The target was an HPF/RaiA family ribosome-associated protein from Bacteroidota.

Target sequence: MKIQFNTDKTIIGDERHEDFFTSQIATELDRFQSHISRIEAHLSDENGKKKGIGDMRCLLEARIEGKQPIAVSFQANTMEQAVSGALEKLKASLNTIIGHMQNH

Starting nanobody, numbered sequentially along the chain: QVQLVESGGGSVQAGGSLRLSCAASGVISSIVVMGWFRQAPGKQREFVAAISVKYGGAYYADSVKGRFTITRDNAKNTMYLQMDSLKPEDTAVYYCNAIARIGPGVYELYWGQGTQVTVSS

Backbone model:
């Protein structure tokens, strides 16, 4: 499974966190990989550079074979929380769609 | 391109310890993160620990913090998971994985075959 990971310019780079978040996304979604051709992830700071209050958004898009893509987003105070929240939303959607397929 | 082989699994009593190994081979220069995941029968695969290859930072699931330690030996291209104070709930097949950066912002995931860990009460 291939992942495209992007951050906006207002997020001060921490390559360790990008690599870790990519690993988290790939591995938590891997059980769906037979149905997913690609994951796109976008991490952004909704406040930009105005305040130090973390208002991070993670958007995840999954391309599913034979279906329209699923996109979810989650906003939180930290990058870790934003990624985890978006993953939980996406996994819930994927469980519903793919769970029906596996029951038959 | 990247091959991962786990070893060190086995059976222990609750409270015991095990050390897992994951040896990487192939195009190892592209690996940026290595990690451990586990899957108990009838359950979904879950995160255990990960380590940044370049920076050495380690991350842990809340359920294993303080009991498990992930390390890496760069010279051997091998990652280790020291598991202490083991509980029956730690019983699972443990998989190592690696994330390789194959282009700007583009990553690919590799898995090992898994090693069984059994913790009896």
């Amino acid at each position: 499974m291939k992942i495209q990971f992007n951050t906006d310019k207002t997020i001060i780079g921490d390559e360790r966190h990008e690599d870790f978040f990519t690993s988290q996304i790939a591995t938590e979604l891997d059980r769906f990989q037979s149905h997913i051709s690609r994951i796109e992830a976008h991490l952004s700071d909704e406040n930009g550079k105005k305040k130090g209050i973390g208002d991070m958004r993670c958007l995840l898009e999954a391309r599913i074979e034979g279906k329209q893509p699923i996109a979810v987003s989650f906003q939180a105070n930290t990058m870790e929380q934003a990624v985890s929240g978006a993953l939980e939303k996406l996994k819930a959607s994927l469980n519903t769609i793919i769970g029906h397929m596996q029951n038959h | 391109q990247v091959q991962l082989v786990e070893s060190g699994g086995g059976s222990v009593q609750a409270g015991g310890s095990l050390r897992l190994s994951c040896a990487a081979s192939g195009v190892i220069s592209s690996i940026v993160v290595m990690g451990w995941f586990r899957q108990a029968p009838g359950k979904q695969r879950e995160f255990v620990a990960a380590i940044s290859v370049k920076y050495g930072g380690a991350y842990y699931a809340d359920s294993v913090k303080g009991r498990f330690t992930i390390t890496r030996d760069n010279a051997k291209n091998t990652m280790y998971l020291q598991m202490d104070s083991l509980k029956p709930e730690d019983t699972a097949v443990y998989y190592c994985n690696a994330i390789a950066r194959i282009g700007p912002g583009v990553y690919e995931l590799y898995w090992g075959q898994g090693t069984q860990v059994t913790v009896s009460s």

All structures and effects on binding described here were computed with a structure prediction model, and none was measured in the laboratory.

## Step 1: V33I

Binder V33, in CDR1, rested against target D19 and S23. Due to V33I, the predicted interaction was undermined. No reliable binding pose emerged, so the cost of the added methyl group could not be traced to particular contacts. The starting design remained the current lead.

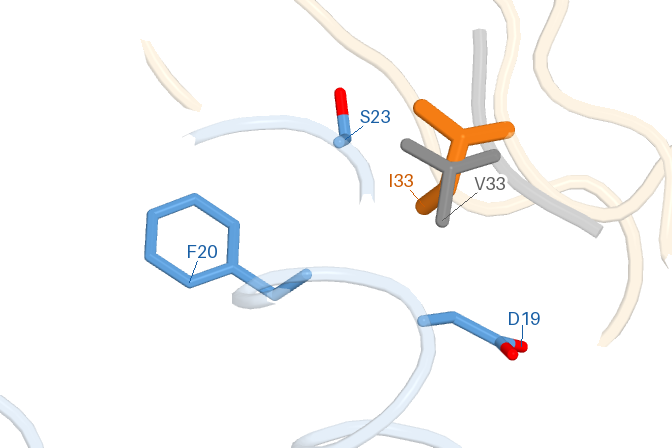
V33I near target D19, F20 and S23, with the old side chain gray, the new one orange and target residues blue. Only one of the repeated predictions is pictured each time, with dashes for its possible hydrogen bonds; only those that persist from model to model count as bonds in the text.

## Step 2: G57D

Binder G57, in CDR2, had no consistent contact with the target. The G57D variant was predicted to bind more strongly and became the current lead. The aspartate formed a salt bridge with target R16, and this pairing of opposite charges probably outweighed the loss of a hydrogen bond between binder Q44 and target R31.

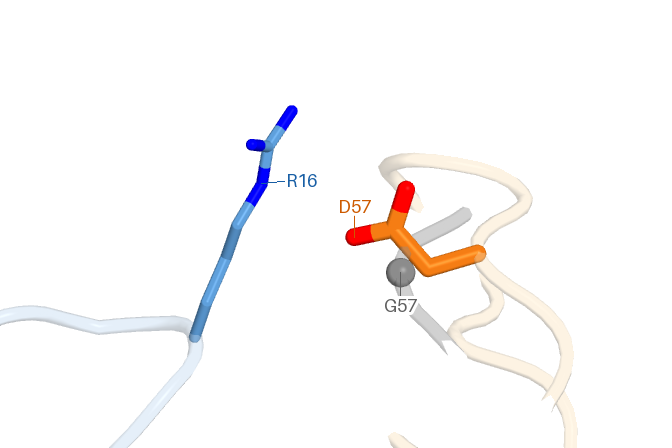
G57D with target R16.

## Step 3: Y55D+E108L

Binder Y55, in CDR2, hydrogen-bonded to target E15 and lay against R16, while binder E108, in CDR3, touched target K2. Y55D+E108L was computed to be unfavorable for binding and was dropped. The variant could not be placed reliably. An aspartate might repel target E15, and a leucine cannot complement the charge of K2, but the two effects were not separated.

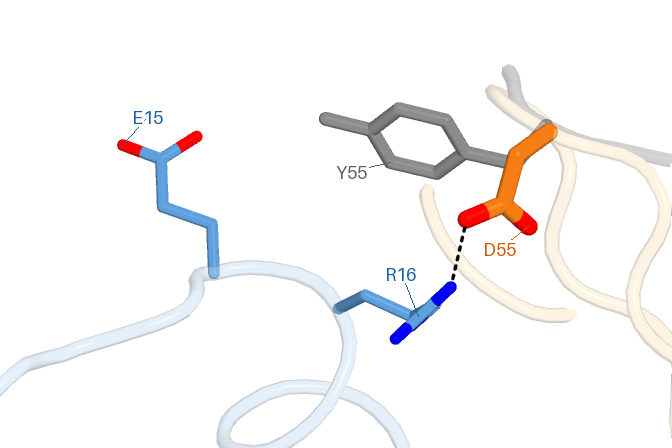
Y55D with target E15 and R16.

## Step 4: Y55V

Binder Y55, with its contacts to target E15 and R16, was next replaced alone. Y55V weakened predicted binding and was discarded. The pose was again uncertain. Valine, like aspartate, lacks the tyrosine's reach, ring and hydroxyl, which suggested that those features mattered here.

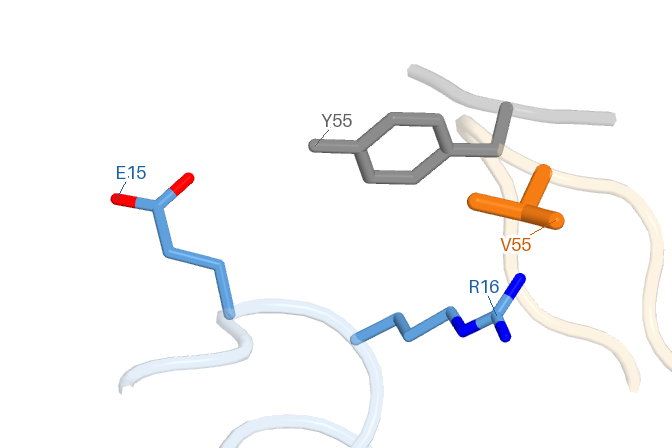
Y55V beside target E15 and R16.

## Step 5: G105H

Binder G105, in CDR3, hydrogen-bonded through its backbone to target Q4 and to the backbone of F5. For G105H, the predicted outcome was essentially unchanged affinity, and the current lead stood. Histidine kept the F5 bond and both touched and hydrogen-bonded to target E18. Losing the Q4 bond and a contact between binder Y107 and target F5 may have cancelled that gain.

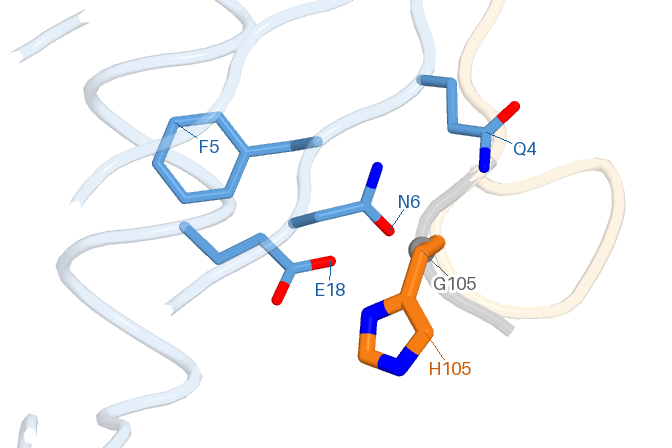
G105H with target Q4, F5, N6 and E18.

## Step 6: V32Y

Binder V32, in CDR1, lay against target D19. With V32Y, the modelled strength of the interaction was largely undisturbed, and the replacement was not kept. Tyrosine added hydrogen bonds to target T22 and the S23 backbone, but the pose shifted. Binder R45 lost its salt bridge with target D30, and binder G105 traded its bonds to target Q4 and F5 for one to I3. Gains and losses apparently balanced.

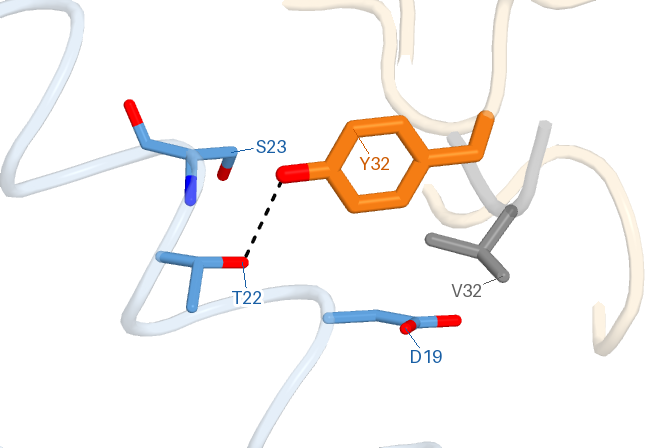
V32Y with target D19, T22 and S23.

## Step 7: S52N+G105H

Binder S52, in CDR2, made no lasting target contact, and G105 bonded to target Q4 and F5. The S52N+G105H variant was expected to bind less strongly and was set aside. Asparagine hydrogen-bonded to target D19, but binder Y107 lost its own bond to that residue, and H105 kept only the F5 backbone bond. Since G105H alone had been neutral, the asparagine or the combination was probably responsible.

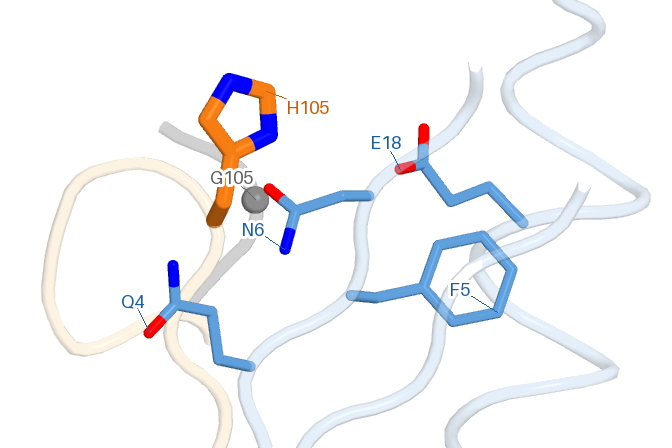
G105H with target Q4, F5, N6 and E18.

## Step 8: P104T

Binder P104, in CDR3, only grazed target Q4. P104T was predicted to be about neutral for binding and was not adopted. Threonine made the same marginal contact, suggesting that this side chain contributed little and that the loop could do without proline's rigidity.

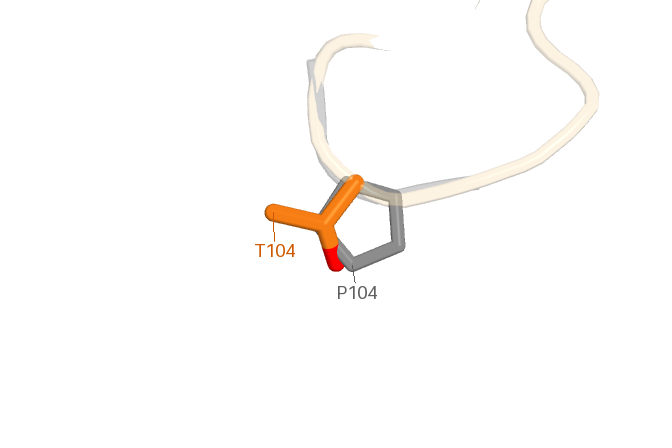
P104T, with no target residue close enough to be drawn.

## Step 9: S52Y

Binder S52 still lacked a regular partner on the target. S52Y greatly weakened predicted binding and was rejected. No dependable pose was obtained. The long phenolic side chain may have been hard to accommodate, although there were no contacts to confirm this.

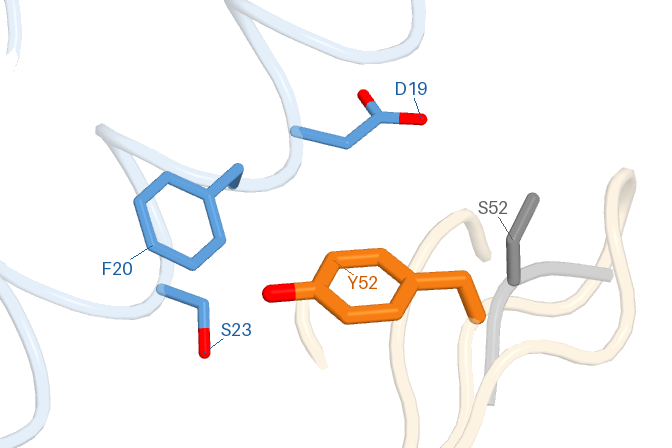
S52Y near target D19, F20 and S23.

## Step 10: S52H

The same unengaged serine, binder S52, was changed to histidine. The predicted outcome of S52H was a gain of affinity, and it became the current lead. Histidine nestled against target R16, D19 and F20 and hydrogen-bonded to D19, while binder D57 gained contact with F20. A compact polar ring probably suited the site by filling space and bonding to the carboxylate at once.

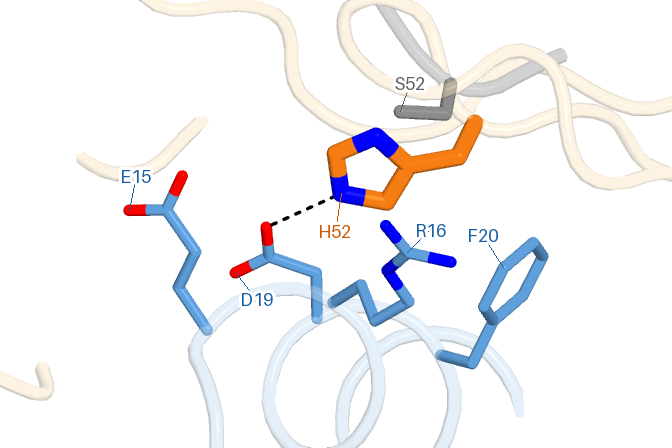
S52H with target E15, R16, D19 and F20.

## Step 11: G103A+G105H

In CDR3, binder G103 had no persistent target contact, while G105 bonded to target Q4 and F5. Due to G103A+G105H, the predicted interaction was reinforced, and both replacements entered the current lead. H105 kept the F5 backbone bond and exchanged the Q4 bond for one to target E18. A103 made no steady contact but may have stiffened the loop. G105H had been neutral on an earlier lead and G103A was never tried alone, so neither could be credited individually.

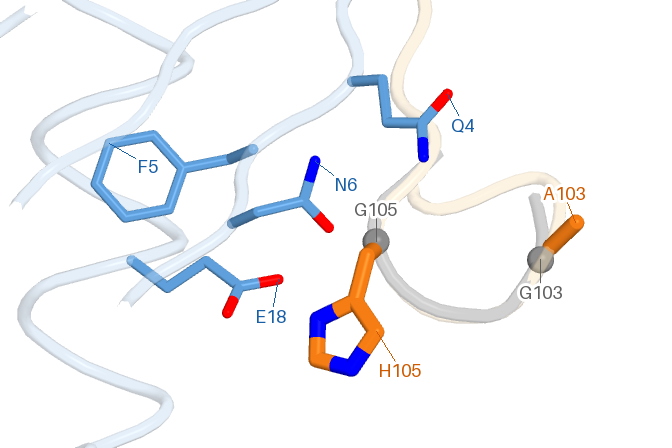
G103A+G105H with target Q4, F5, N6 and E18.

## Step 12: H52Y

Binder H52 touched target R16, D19 and F20 and hydrogen-bonded to D19. The H52Y variant was predicted to bind less strongly, so histidine stayed. Tyrosine still touched D19 and F20 but lost the hydrogen bond and the R16 contact. Binder V33 also lost contact with target D19, F20 and S23, suggesting that the larger ring crowded it away despite new framework contacts elsewhere.

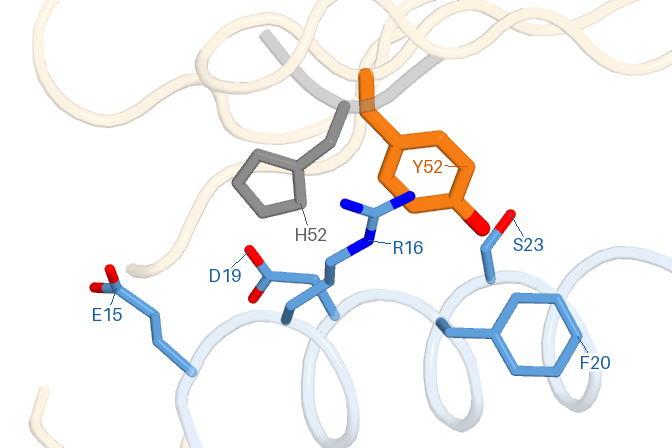
H52Y with target E15, R16, D19, F20 and S23.

## Step 13: Y107Q

Binder Y107, in CDR3, paired with the backbone of target I3, hydrogen-bonded to E18 and D19, and lay against both acids and T22. Y107Q was computed to be highly unfavorable for binding and was discarded. Glutamine retained the I3 and D19 bonds and the T22 contact, but lost the E18 bond and the packing on both acids. Binder H105 also lost its bond to target E18, so the ring probably organized this whole patch.

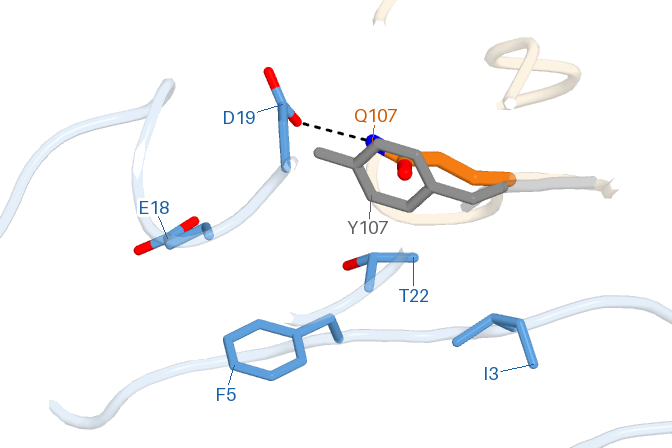
Y107Q with target I3, F5, E18, D19 and T22.

## Step 14: L109V

Binder L109, in CDR3, covered target A26, T27 and D30 along a helix. L109V weakened modelled binding and was not retained. Valine touched only A26, probably because it was too short to span the site.

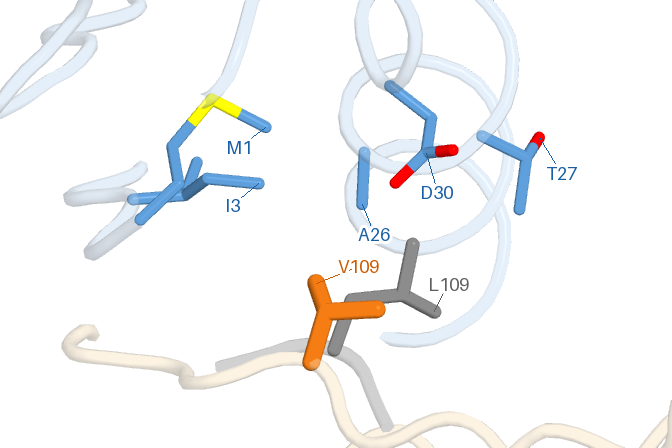
L109V with target M1, I3, A26, T27 and D30.

## Step 15: L109I

Binder L109, spanning target A26, T27 and D30, was next exchanged for its isomer. For L109I, the predicted outcome was a loss of affinity, and leucine stayed. Isoleucine reached A26 and T27 but not D30. With size unchanged, branching closer to the backbone was the likely cause.

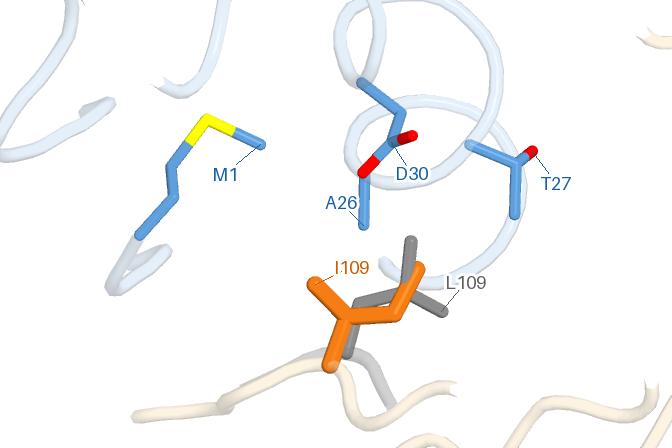
L109I with target M1, A26, T27 and D30.

## Step 16: L109E

Glutamate was then placed where binder L109 met target A26, T27 and D30. Due to L109E, the computed interaction was undermined, and the current lead was unchanged. Glutamate packed only on A26 and brought its negative charge close to D30, while binder I102 lost contact with target K2. Repulsion probably compounded the reduced coverage seen with valine and isoleucine.

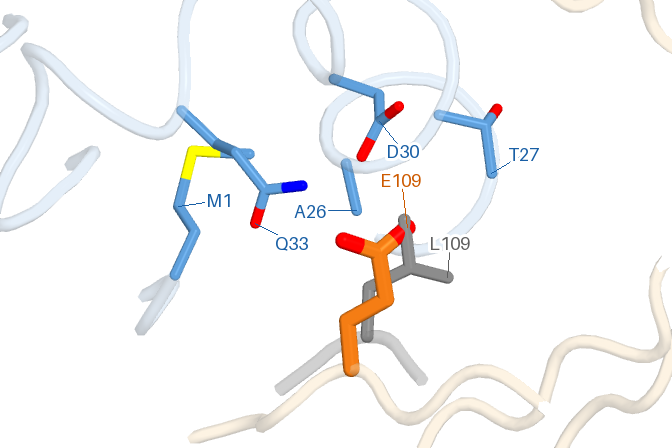
L109E with target M1, A26, T27, D30 and Q33.

## Step 17: H52Q

Binder H52 sat against target R16, D19 and F20, with a hydrogen bond to D19. The H52Q variant was expected to bind far less strongly and was dropped. Glutamine made only a hydrogen bond to the R16 backbone, and binder V33 and D57 both lost contact with target F20. A flexible amide apparently could not reproduce the fit of the histidine ring.

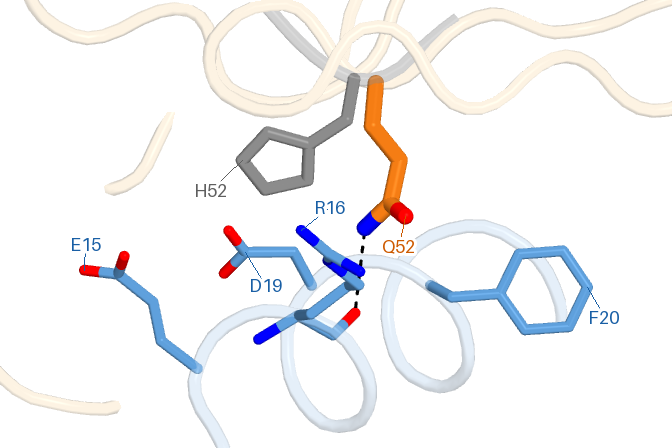
H52Q with target E15, R16, D19 and F20.

## Step 18: K54R+V106Q

Binder K54, in CDR2, formed a salt bridge with target E15, and binder V106, in CDR3, rested on target K2. K54R+V106Q was predicted to be unfavorable for binding, and neither replacement was kept. Arginine preserved the salt bridge, whereas glutamine left K2 and merely brushed target I3 and Q4. Binder I102 lost its K2 contact too. Looser packing there was a plausible cause, although neither replacement was tested alone.

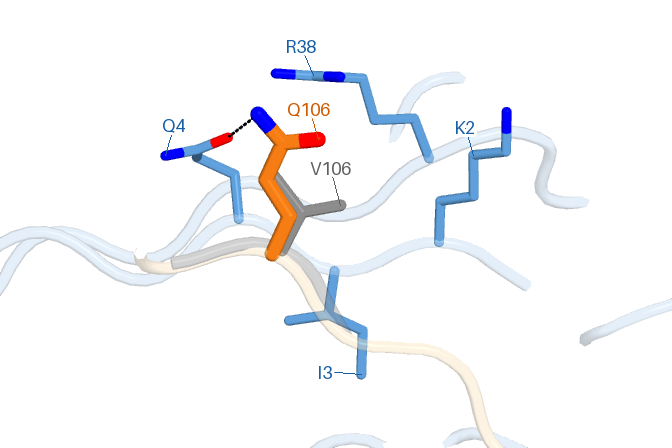
V106Q with target K2, I3, Q4 and R38.

## Step 19: V33Y

Binder V33 now touched target D19, F20 and S23. V33Y improved predicted binding and became the current lead. Tyrosine met the same residues, while binder framework residues F37, Q44 and F47 gained contacts with target D30, R31 and T27, respectively. Several CDR2 contacts with target F20 and E15 were lost. The flat ring may have reseated the binder, but the contacts did not fully explain the gain. Added bulk alone could not, given the result with isoleucine.

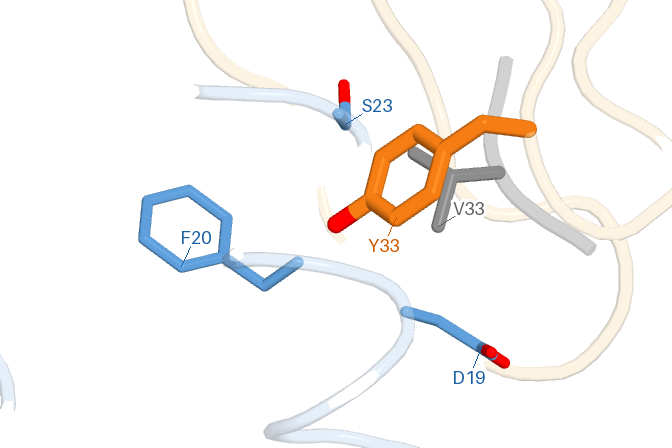
V33Y with target D19, F20 and S23.

## Final design and target preferences

The best design carried V33Y+S52H+G57D+G103A+G105H and was predicted to bind far more strongly than the starting nanobody, with a confidently modelled interface.

Final sequence: QVQLVESGGGSVQAGGSLRLSCAASGVISSIVYMGWFRQAPGKQREFVAAIHVKYGDAYYADSVKGRFTITRDNAKNTMYLQMDSLKPEDTAVYYCNAIARIAPHVYELYWGQGTQVTVSS

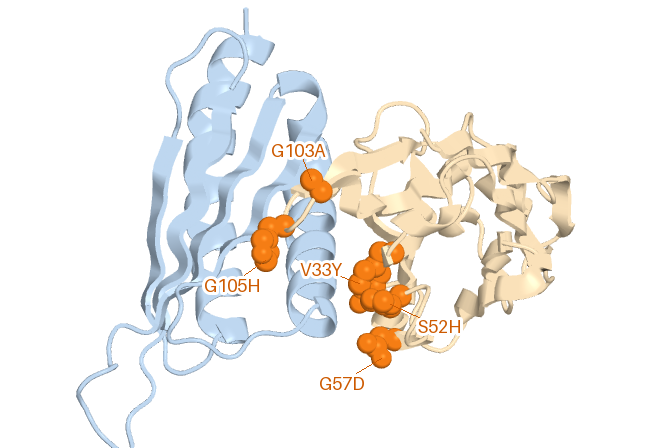
The final complex, with the target pale blue, the binder pale orange and side chains that differ from the start as orange spheres.

The predictions favored a binder that matched the charges on the target's helical face and covered it with rings. Binder K54 and R101 paired with target E15, R101 also with D19, D57 with R16, and R45 with D30. Around target E18, D19 and F20, the preferred binder side chains were tyrosine at 33 and 107 and histidine at 52, with tyrosine at 55 against target R16. Binder H105 and Y107 also formed backbone bonds with F5 and I3 in the target's N-terminal strand, and histidine at 105 was favored together with alanine at 103. Leucine was the best residue tried at binder position 109, beside target A26.

The predictions disfavored removing the rings at binder positions 52, 55 and 107, enlarging 52 to tyrosine, and placing isoleucine at 33. At 109 they disfavored side chains branched near the backbone and a negative charge close to target D30. Extra hydrogen bonds, as with binder V32Y, brought no predicted benefit when existing ones were lost in exchange.